Interviewer: What surface of the target does the binder cover?

Designer: A patch of helix, strands and loops on a DUF2622 domain-containing protein from Morganellaceae. The binder is a nanobody. Every structure and effect here comes from structure prediction, with no binding measurements behind it.

Interviewer: We number each chain sequentially, without an antibody scheme.

The target is: MANYLVRVEIYDASYKEYDELHERMLRLGFYRRITSSDGKNHNLPDGTYFGTSDWEKTTILSRVMNASKPLSKREPAVFVGVLADWAASLYQSN

The starting nanobody is: DVQLQESGGGLVQAGGSLRLSCAASGSILSLEAIGWWRQAPGKEREFVARIILGDIVQLADSVKGRFTISIDSAENTLALQMNRLKPEDTAVYYCFAYLKGGYWGQGTQVTVSS

This is the structural model for those sequences.
């Protein structure tokens, strides 16, 4: 069980493909907002997702590649990192 | 804005069972995700189980085969059935809902005595 940050870039895509990407990432358990234990929500930068998972980082990578590939005109770029600790300057969402 | 209220926590002997419930203020089926996290003293909050889009069920490996998560749409509640409880399951259990952002409940204490 670990916390992950996932950055996904898809190419030559419309807002419709980005909306679909968000839903596919949600189905994998990855959210566009990070929620602290005090209940505050923070917007992650575009194409950046956060989630907690029992999957290995390479499994997450493979599943995210499969989810994003049909939405991109060329091979998507995907980065998966384990978050041990973090600091951020982010806008708080409603 | 999603408001969540947990219930069903308590003291139980090892090997016993407990059923947690989480009531949601809006339609539980309209949530993008809903689930359970837990926090033991001195530890970070950890994932237990969730349901994504009312359909995809995920459980932490430590609880697979022992815990079952379900939605009762008629009662508008999320349930966590916890069987074969162990002392290491002792924690505050939090309901968490995601709908364009996350929302936590207040938590309910589960204590498993050896």
């Amino acid at each position: 069980m670990a916390n992950y940050l996932v950055r996904v870039e898809i190419y030559d895509a419309s807002y419709k493909e980005y909306d679909e990407l968000h839903e596919r990432m949600l189905r994998l358990g990855f959210y566009r907002r990070i929620t602290s234990s005090d209940g505050k929500n923070h917007n992650l930068p575009d194409g950046t997702y956060f989630g907690t998972s029992d999957w290995e980082k390479t499994t997450i990578l493979s599943r995210v590649m499969n989810a994003s590939k049909p939405l991109s005109k060329r091979e998507p770029a995907v980065f998966v990192g384990v978050l041990a600790d973090w600091a951020a300057s982010l806008y708080q969402s409603n | 804005d999603v408001q969540l209220q947990e219930s069903g926590g308590g003291l139980v002997q090892a090997g016993g069972s407990l059923r947690l419930s989480c009531a949601a203020s809006g339609s539980i089926l309209s949530l993008e995700a809903i689930g359970w996290w837990r926090q033991a003293p001195g530890k970070e909050r950890e994932f237990v189980a969730r349901i994504i889009l009312g359909d995809i069920v995920q459980l932490a490996d430590s609880v697979k085969g022992r815990f079952t998560i379900s939605i009762d749409s008629a009662e508008n509640t999320l349930a966590l059935q916890m069987n074969r409880l162990k002392p290491e399951d002792t924690a505050v259990y939090y309901c968490f809902a995601y709908l364009k952002g996350g929302y936590w409940g207040q938590g309910t204490q589960v204590t498993v005595s050896s």

What is your best estimate of whether G101E strengthens, weakens or preserves binding?

Designer: Weakens it greatly, by this estimate. Gly101 in CDR3 only grazes the target's Arg33, Thr35 and Asn41, and with glutamate no reliable complex emerges. The loop may need glycine's small size or backbone freedom.

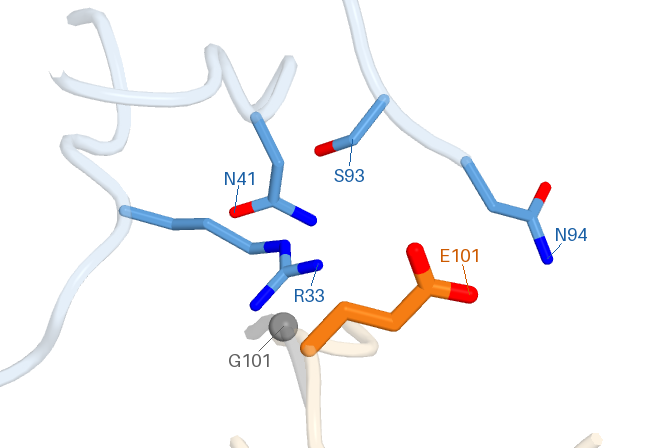
G101E near target Arg33, Asn41 and Asn94, with the old side chain gray, the new one orange and target residues blue. Throughout, dashed lines are the polar contacts of just the one model drawn; only those that persist from model to model count as bonds in the text.

Interviewer: Does Q58L reduce predicted affinity?

Designer: Yes, sharply. Gln58 in CDR2 brushes target Leu28 and Trp55, while the leucine variant has no dependable placement. Such light contacts don't explain the loss.

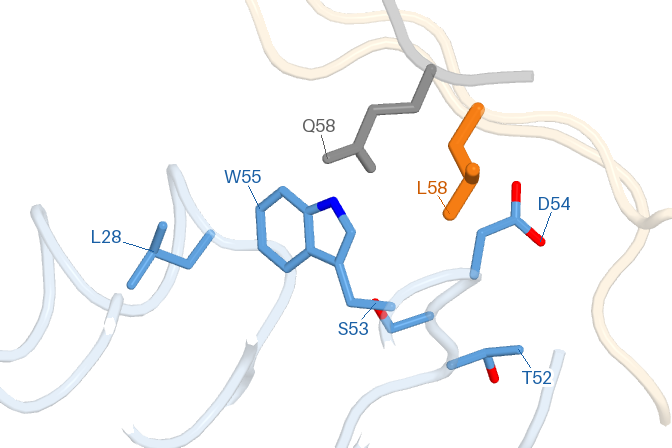
Q58L with target Leu28, Thr52, Asp54 and Trp55.

Interviewer: How does I52F/Y98F/G102E compare with the incumbent, our best design so far?

Designer: It falls far short in predicted affinity. The binder's Ile52 rests on target Leu26, its Tyr98 meets Tyr31 and hydrogen-bonds to Arg33's backbone, and its Gly102 backbone bonds to Thr35 and Asn41. The variant adds bulk, removes a hydroxyl and introduces charge. Its position becomes uncertain, and no single edit can be blamed.

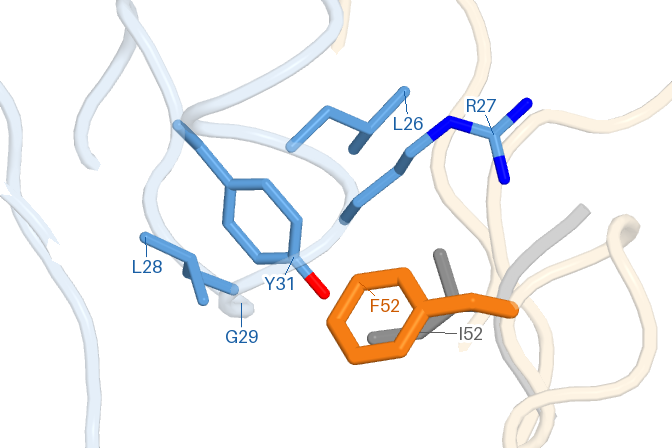
I52F overlaid on the earlier pose, with target Leu26, Arg27 and Tyr31.

Interviewer: Your estimate for Y98N?

Designer: Much weaker binding, by this estimate, with no trustworthy pose. Asparagine is short and polar, so it probably cannot replace the CDR3 tyrosine's hydrophobic contact with target Tyr31.

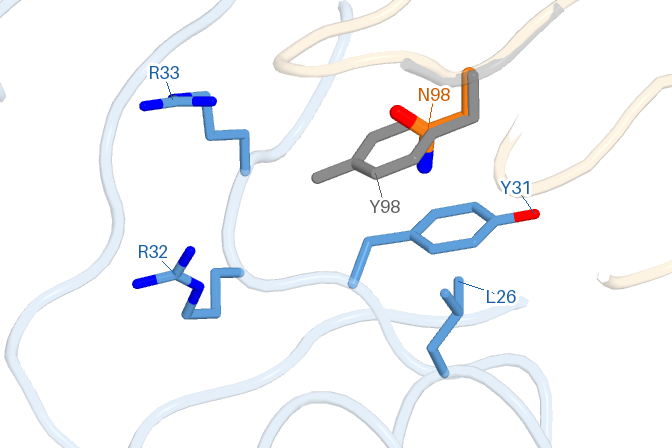
Y98N overlaid on the earlier pose, with target Leu26, Tyr31 and Arg33.

Interviewer: Does Y98W lower predicted affinity?

Designer: Yes, heavily, and the complex is left unresolved. Tryptophan keeps an aromatic surface, but its larger ring system may not fit beside target Tyr31 and Arg33.

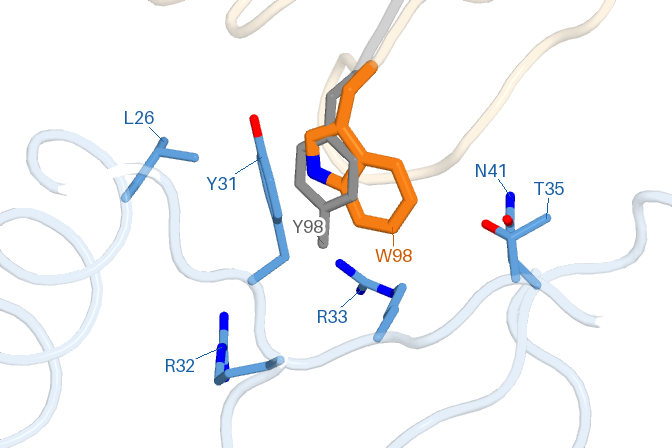
Y98W with target Leu26, Tyr31, Arg33 and Thr35.

Interviewer: Where does R50M stand against the incumbent?

Designer: Far behind in modelled affinity. Arg50 in CDR2 hydrogen-bonds to target Tyr31 and the backbone of Thr52. Methionine is long but has no side-chain hydrogen-bond donor, which may be why the variant finds no convincing position.

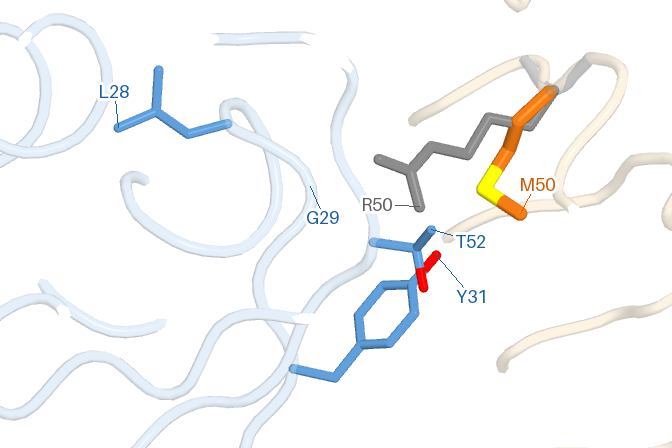
R50M overlaid on the earlier pose, with target Tyr31 and Thr52.

Interviewer: Would I56W/F96Y/Y98I strengthen, weaken or preserve binding?

Designer: Weaken it severely, by this estimate. The binder's Ile56 lies against target Arg27, its Phe96 against Thr35 and its Tyr98 against Tyr31. The first two side chains grow, the third loses its ring and hydroxyl, and no reliable complex remains. Their effects can't be separated.

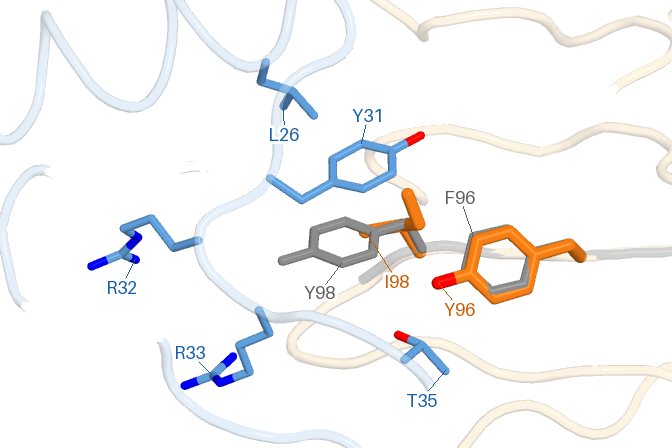
Y98I and F96Y overlaid on the earlier pose, with target Tyr31, Arg33 and Thr35.

Interviewer: Does L53E/Q58R/Y103S cost predicted affinity?

Designer: Yes, a great deal, leaving the pose in doubt. Leu53 in CDR2 covers Leu26 and Arg27 on the target helix, whereas the binder's Gln58 hardly engages and its Tyr103 has no consistent partner. Putting charge on a hydrophobic contact could hurt, but that edit isn't isolated.

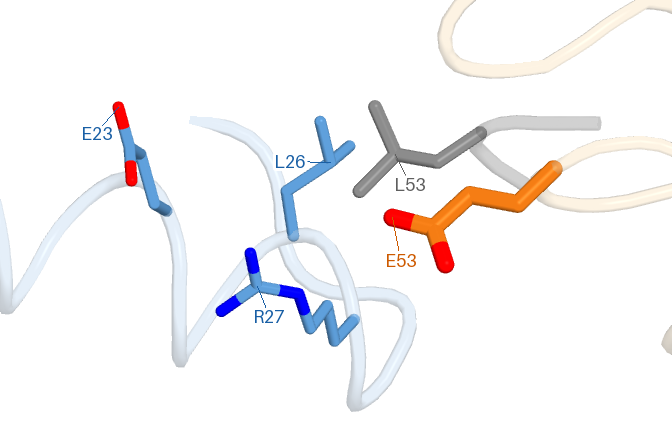
L53E with target Glu23, Leu26 and Arg27.

Interviewer: How does E32Y/Q58L/G102L compare?

Designer: It outperforms the incumbent in predicted affinity, and all three edits carry forward. In CDR1, Tyr32 offers target Leu26 a ring in place of a charged side chain. The binder's Leu58 now lies against Met1 and Asp54. Its Leu102 packs against Arg33 and Asn41, keeping the backbone bond to Asn41 but losing the one to Thr35.

The nanobody also shifts. Its Trp37 reaches target Phe50, its Tyr98 reaches Leu26 and its Tyr103 reaches Asn94. Meanwhile, its Arg50 loses its hydrogen bonds and its Leu53 leaves Leu26. Added hydrophobic contact plausibly helps, but no edit earns sole credit. Q58L was damaging alone, so context evidently matters.

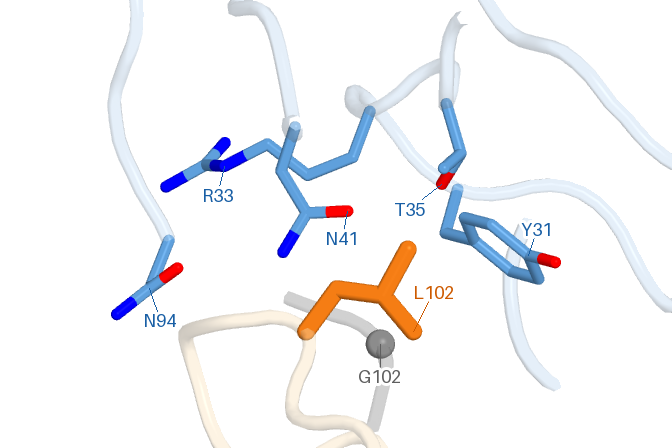
G102L with target Arg33, Thr35, Asn41 and Asn94.

Interviewer: What do you estimate Y32F does to binding?

Designer: Roughly preserves it, by this estimate. Either ring sits on target Leu26, suggesting that the hydroxyl is dispensable. Framework Gln39 gains a hydrogen bond to target Ser37's backbone without clear benefit, and the incumbent keeps Tyr32.

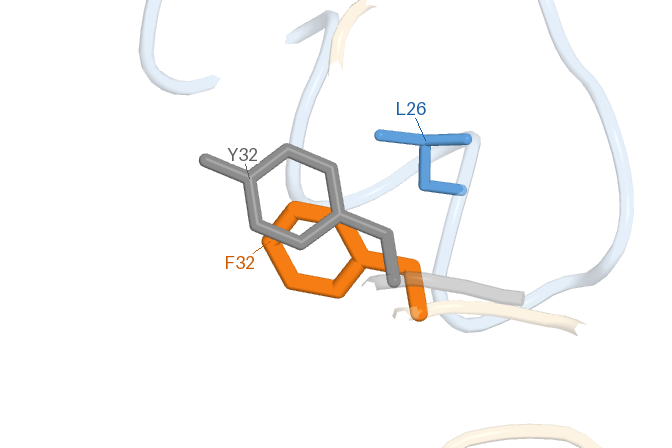
Y32F with target Leu26.

Interviewer: Does I52V/L53F reduce modelled affinity?

Designer: Yes, drastically, with no credible placement. In CDR2, Ile52 now only skims target Leu26, Arg27 and Gly29, while Leu53 rests on Arg27. Both replacements are hydrophobic, so shape may be the problem, though I can't say at which position.

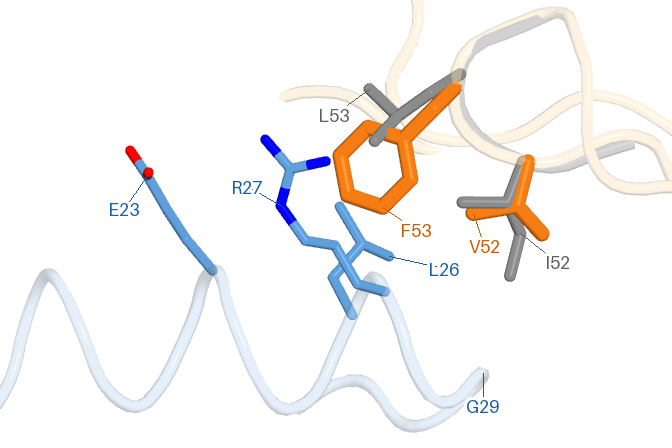
L53F and I52V overlaid on the earlier pose, with target Leu26, Arg27 and Gly29.

Interviewer: How does G101L measure up?

Designer: It falls well short in predicted affinity and has no settled pose. The binder's Gly101 makes only glancing contact with target Arg33 and Asn94. Since leucine and glutamate both fare badly, I suspect crowding or backbone geometry more than charge.

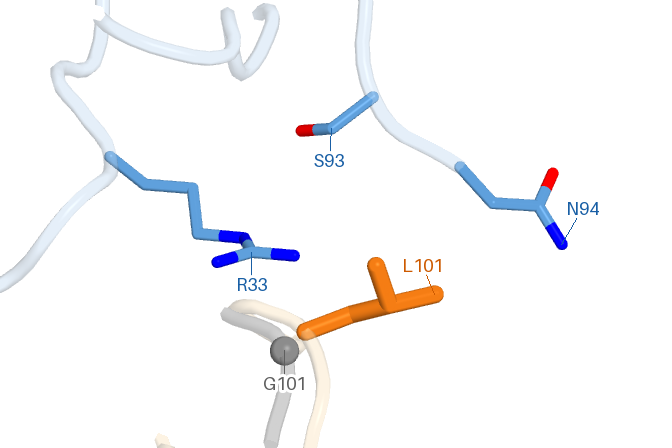
G101L with target Arg33, Ser93 and Asn94.

Interviewer: Does I56R strengthen, weaken or preserve binding?

Designer: Strengthens it, by this estimate, and joins the incumbent. Ile56 in CDR2 scarcely reaches target Arg27, whereas the long, positive arginine forms a salt bridge with target Asp54, the likely source of the gain. The binder's Lys64 gives up its own bridge to Asp54, and its Leu53 leaves Arg27. Elsewhere, its Tyr32 reaches target Glu23, and its Gln39 and Arg50 bond to the backbones of Ser37 and Thr52, respectively.

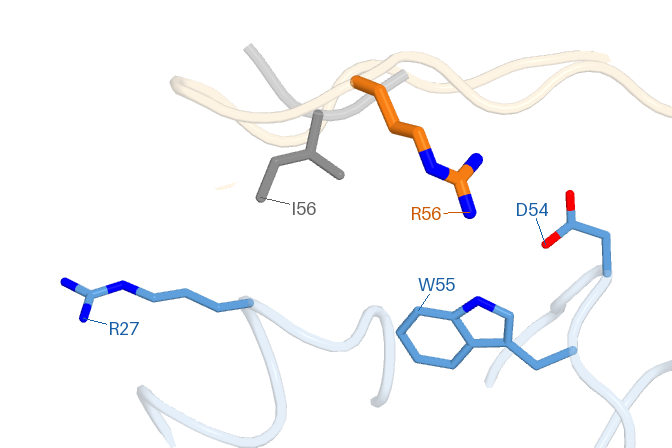
I56R with target Arg27, Asp54 and Trp55.

Interviewer: Does Y98I/Y103W lower predicted affinity?

Designer: No, it raises it, and both CDR3 edits are kept. Ile98 retains the tyrosine's contact with target Tyr31 but drops Leu26. Trp103 lies against target Asn94 as tyrosine did, with a broader ring, and the binder's Ile52 loses contact with Arg27. These contacts don't explain the gain or apportion it. Y98I also appeared in a much poorer variant, with different partner edits and before the shift.

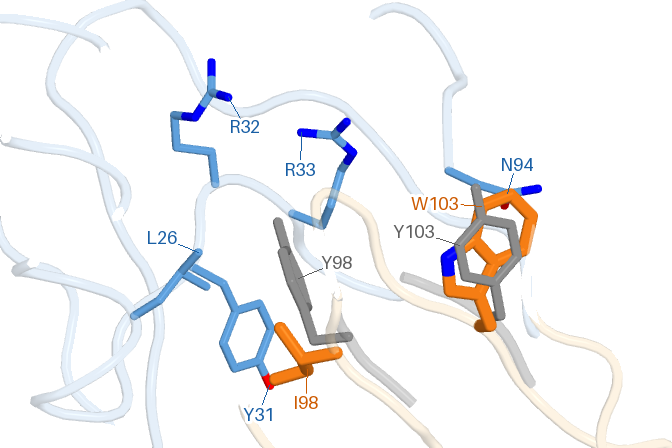
Y98I and Y103W with target Leu26, Tyr31 and Asn94.

Interviewer: How does I98L compare with the incumbent?

Designer: It matches it closely in predicted affinity, so Ile98 stays. Leucine keeps target Tyr31 and also reaches Leu26, to no clear advantage. Either medium-sized hydrophobic side chain seems to suit this spot.

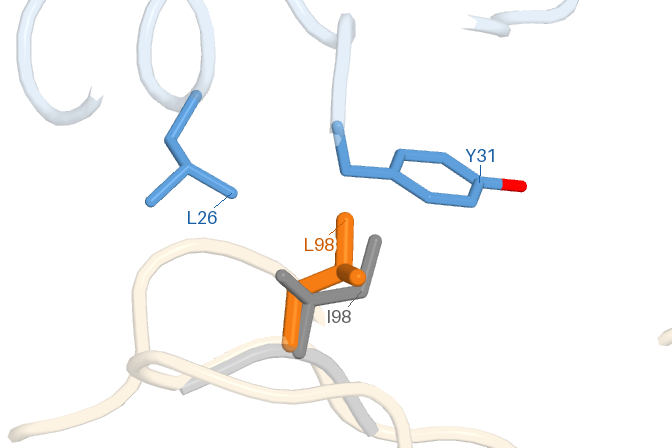
I98L with target Leu26 and Tyr31.

Interviewer: What is your estimate for L58Q/K100R?

Designer: Greatly weakened binding, by this estimate, and no dependable complex. The binder's Leu58 now nestles against target Met1, Thr52, Ser53 and Asp54, while its Lys100 only brushes Arg33. Restoring polar glutamine may spoil that packing, but the bulkier arginine could also contribute.

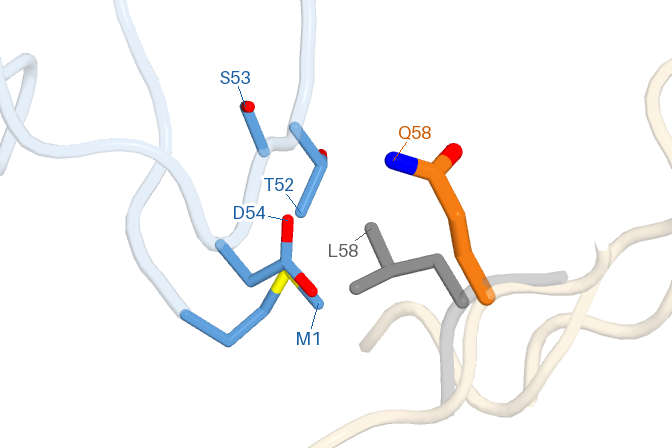
L58Q with target Met1, Thr52, Ser53 and Asp54.

Interviewer: Does R50T reduce predicted affinity?

Designer: Yes, steeply, and the placement becomes uncertain. Threonine can donate a hydrogen bond, but is probably too short to reach target Thr52's backbone as Arg50 does. Together with the methionine result, this suggests that both length and polarity matter.

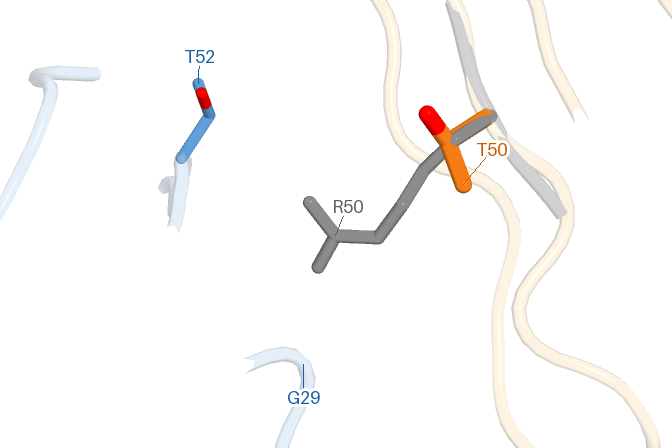
R50T overlaid on the earlier pose, with target Gly29 and Thr52.

Interviewer: How does G101Q/L102G fare against the incumbent?

Designer: It falls far short in predicted affinity, without a reliable pose. The binder's Leu102 packs against target Arg33 and Asn41, and its backbone bonds to Asn41 and Asn94. Glycine removes that side-chain packing, while glutamine fills the lightly contacting position 101, where other side chains fared badly. Either could be responsible.

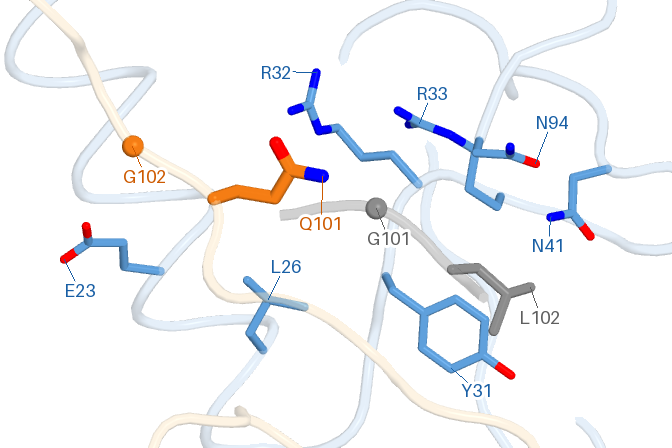
L102G and G101Q overlaid on the earlier pose, with target Arg33, Asn41 and Asn94.

Interviewer: Which design is best overall?

Designer: The one carrying E32Y/I56R/Q58L/Y98I/G102L/Y103W. Its modelled interface is confident, and its predicted binding is far better than the starting design's.

Its sequence is: DVQLQESGGGLVQAGGSLRLSCAASGSILSLYAIGWWRQAPGKEREFVARIILGDRVLLADSVKGRFTISIDSAENTLALQMNRLKPEDTAVYYCFAILKGLWWGQGTQVTVSS

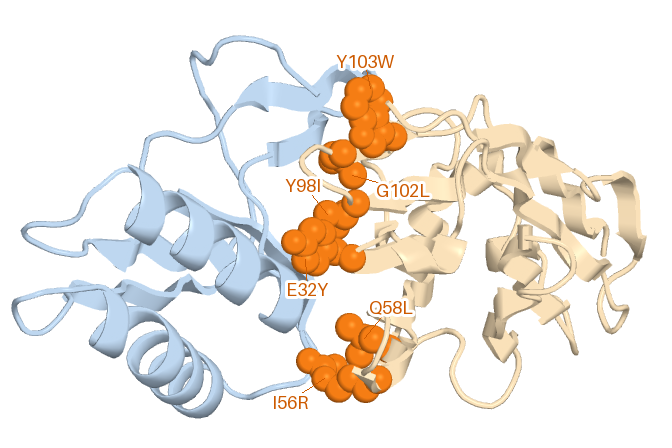
The whole final complex, with the target pale blue, the binder pale orange and side chains that differ from the start as orange spheres.

Interviewer: What does this target want from a binder?

Designer: The predictions favor hydrophobic packing supported by well-placed polar groups. On the binder, that means tyrosine or phenylalanine at 32 against target Leu26, and isoleucine or leucine at 98 against Tyr31. Arginine suits 56, pairing with target Asp54, and 50, reaching Thr52's backbone.

Binder Leu58 against target Met1 and Thr52 to Asp54, Leu102 against Arg33 and Asn41, and Trp103 against Asn94 are favored too, though only as parts of combined edits. The framework completes the interface: its Trp37 meets target Phe50, its Phe47 meets Met1 and Thr52, and its Gln39 and Trp104 hydrogen-bond along the target's strand region, to Ser37's backbone and to Thr35 and Asn41, respectively.

The predictions argue against replacing the binder's Gly101 or Arg50, and against asparagine or tryptophan at 98, at least in the starting pose. They also advise caution at binder positions 52 and 53, where every variant fared badly, though always with several edits at once.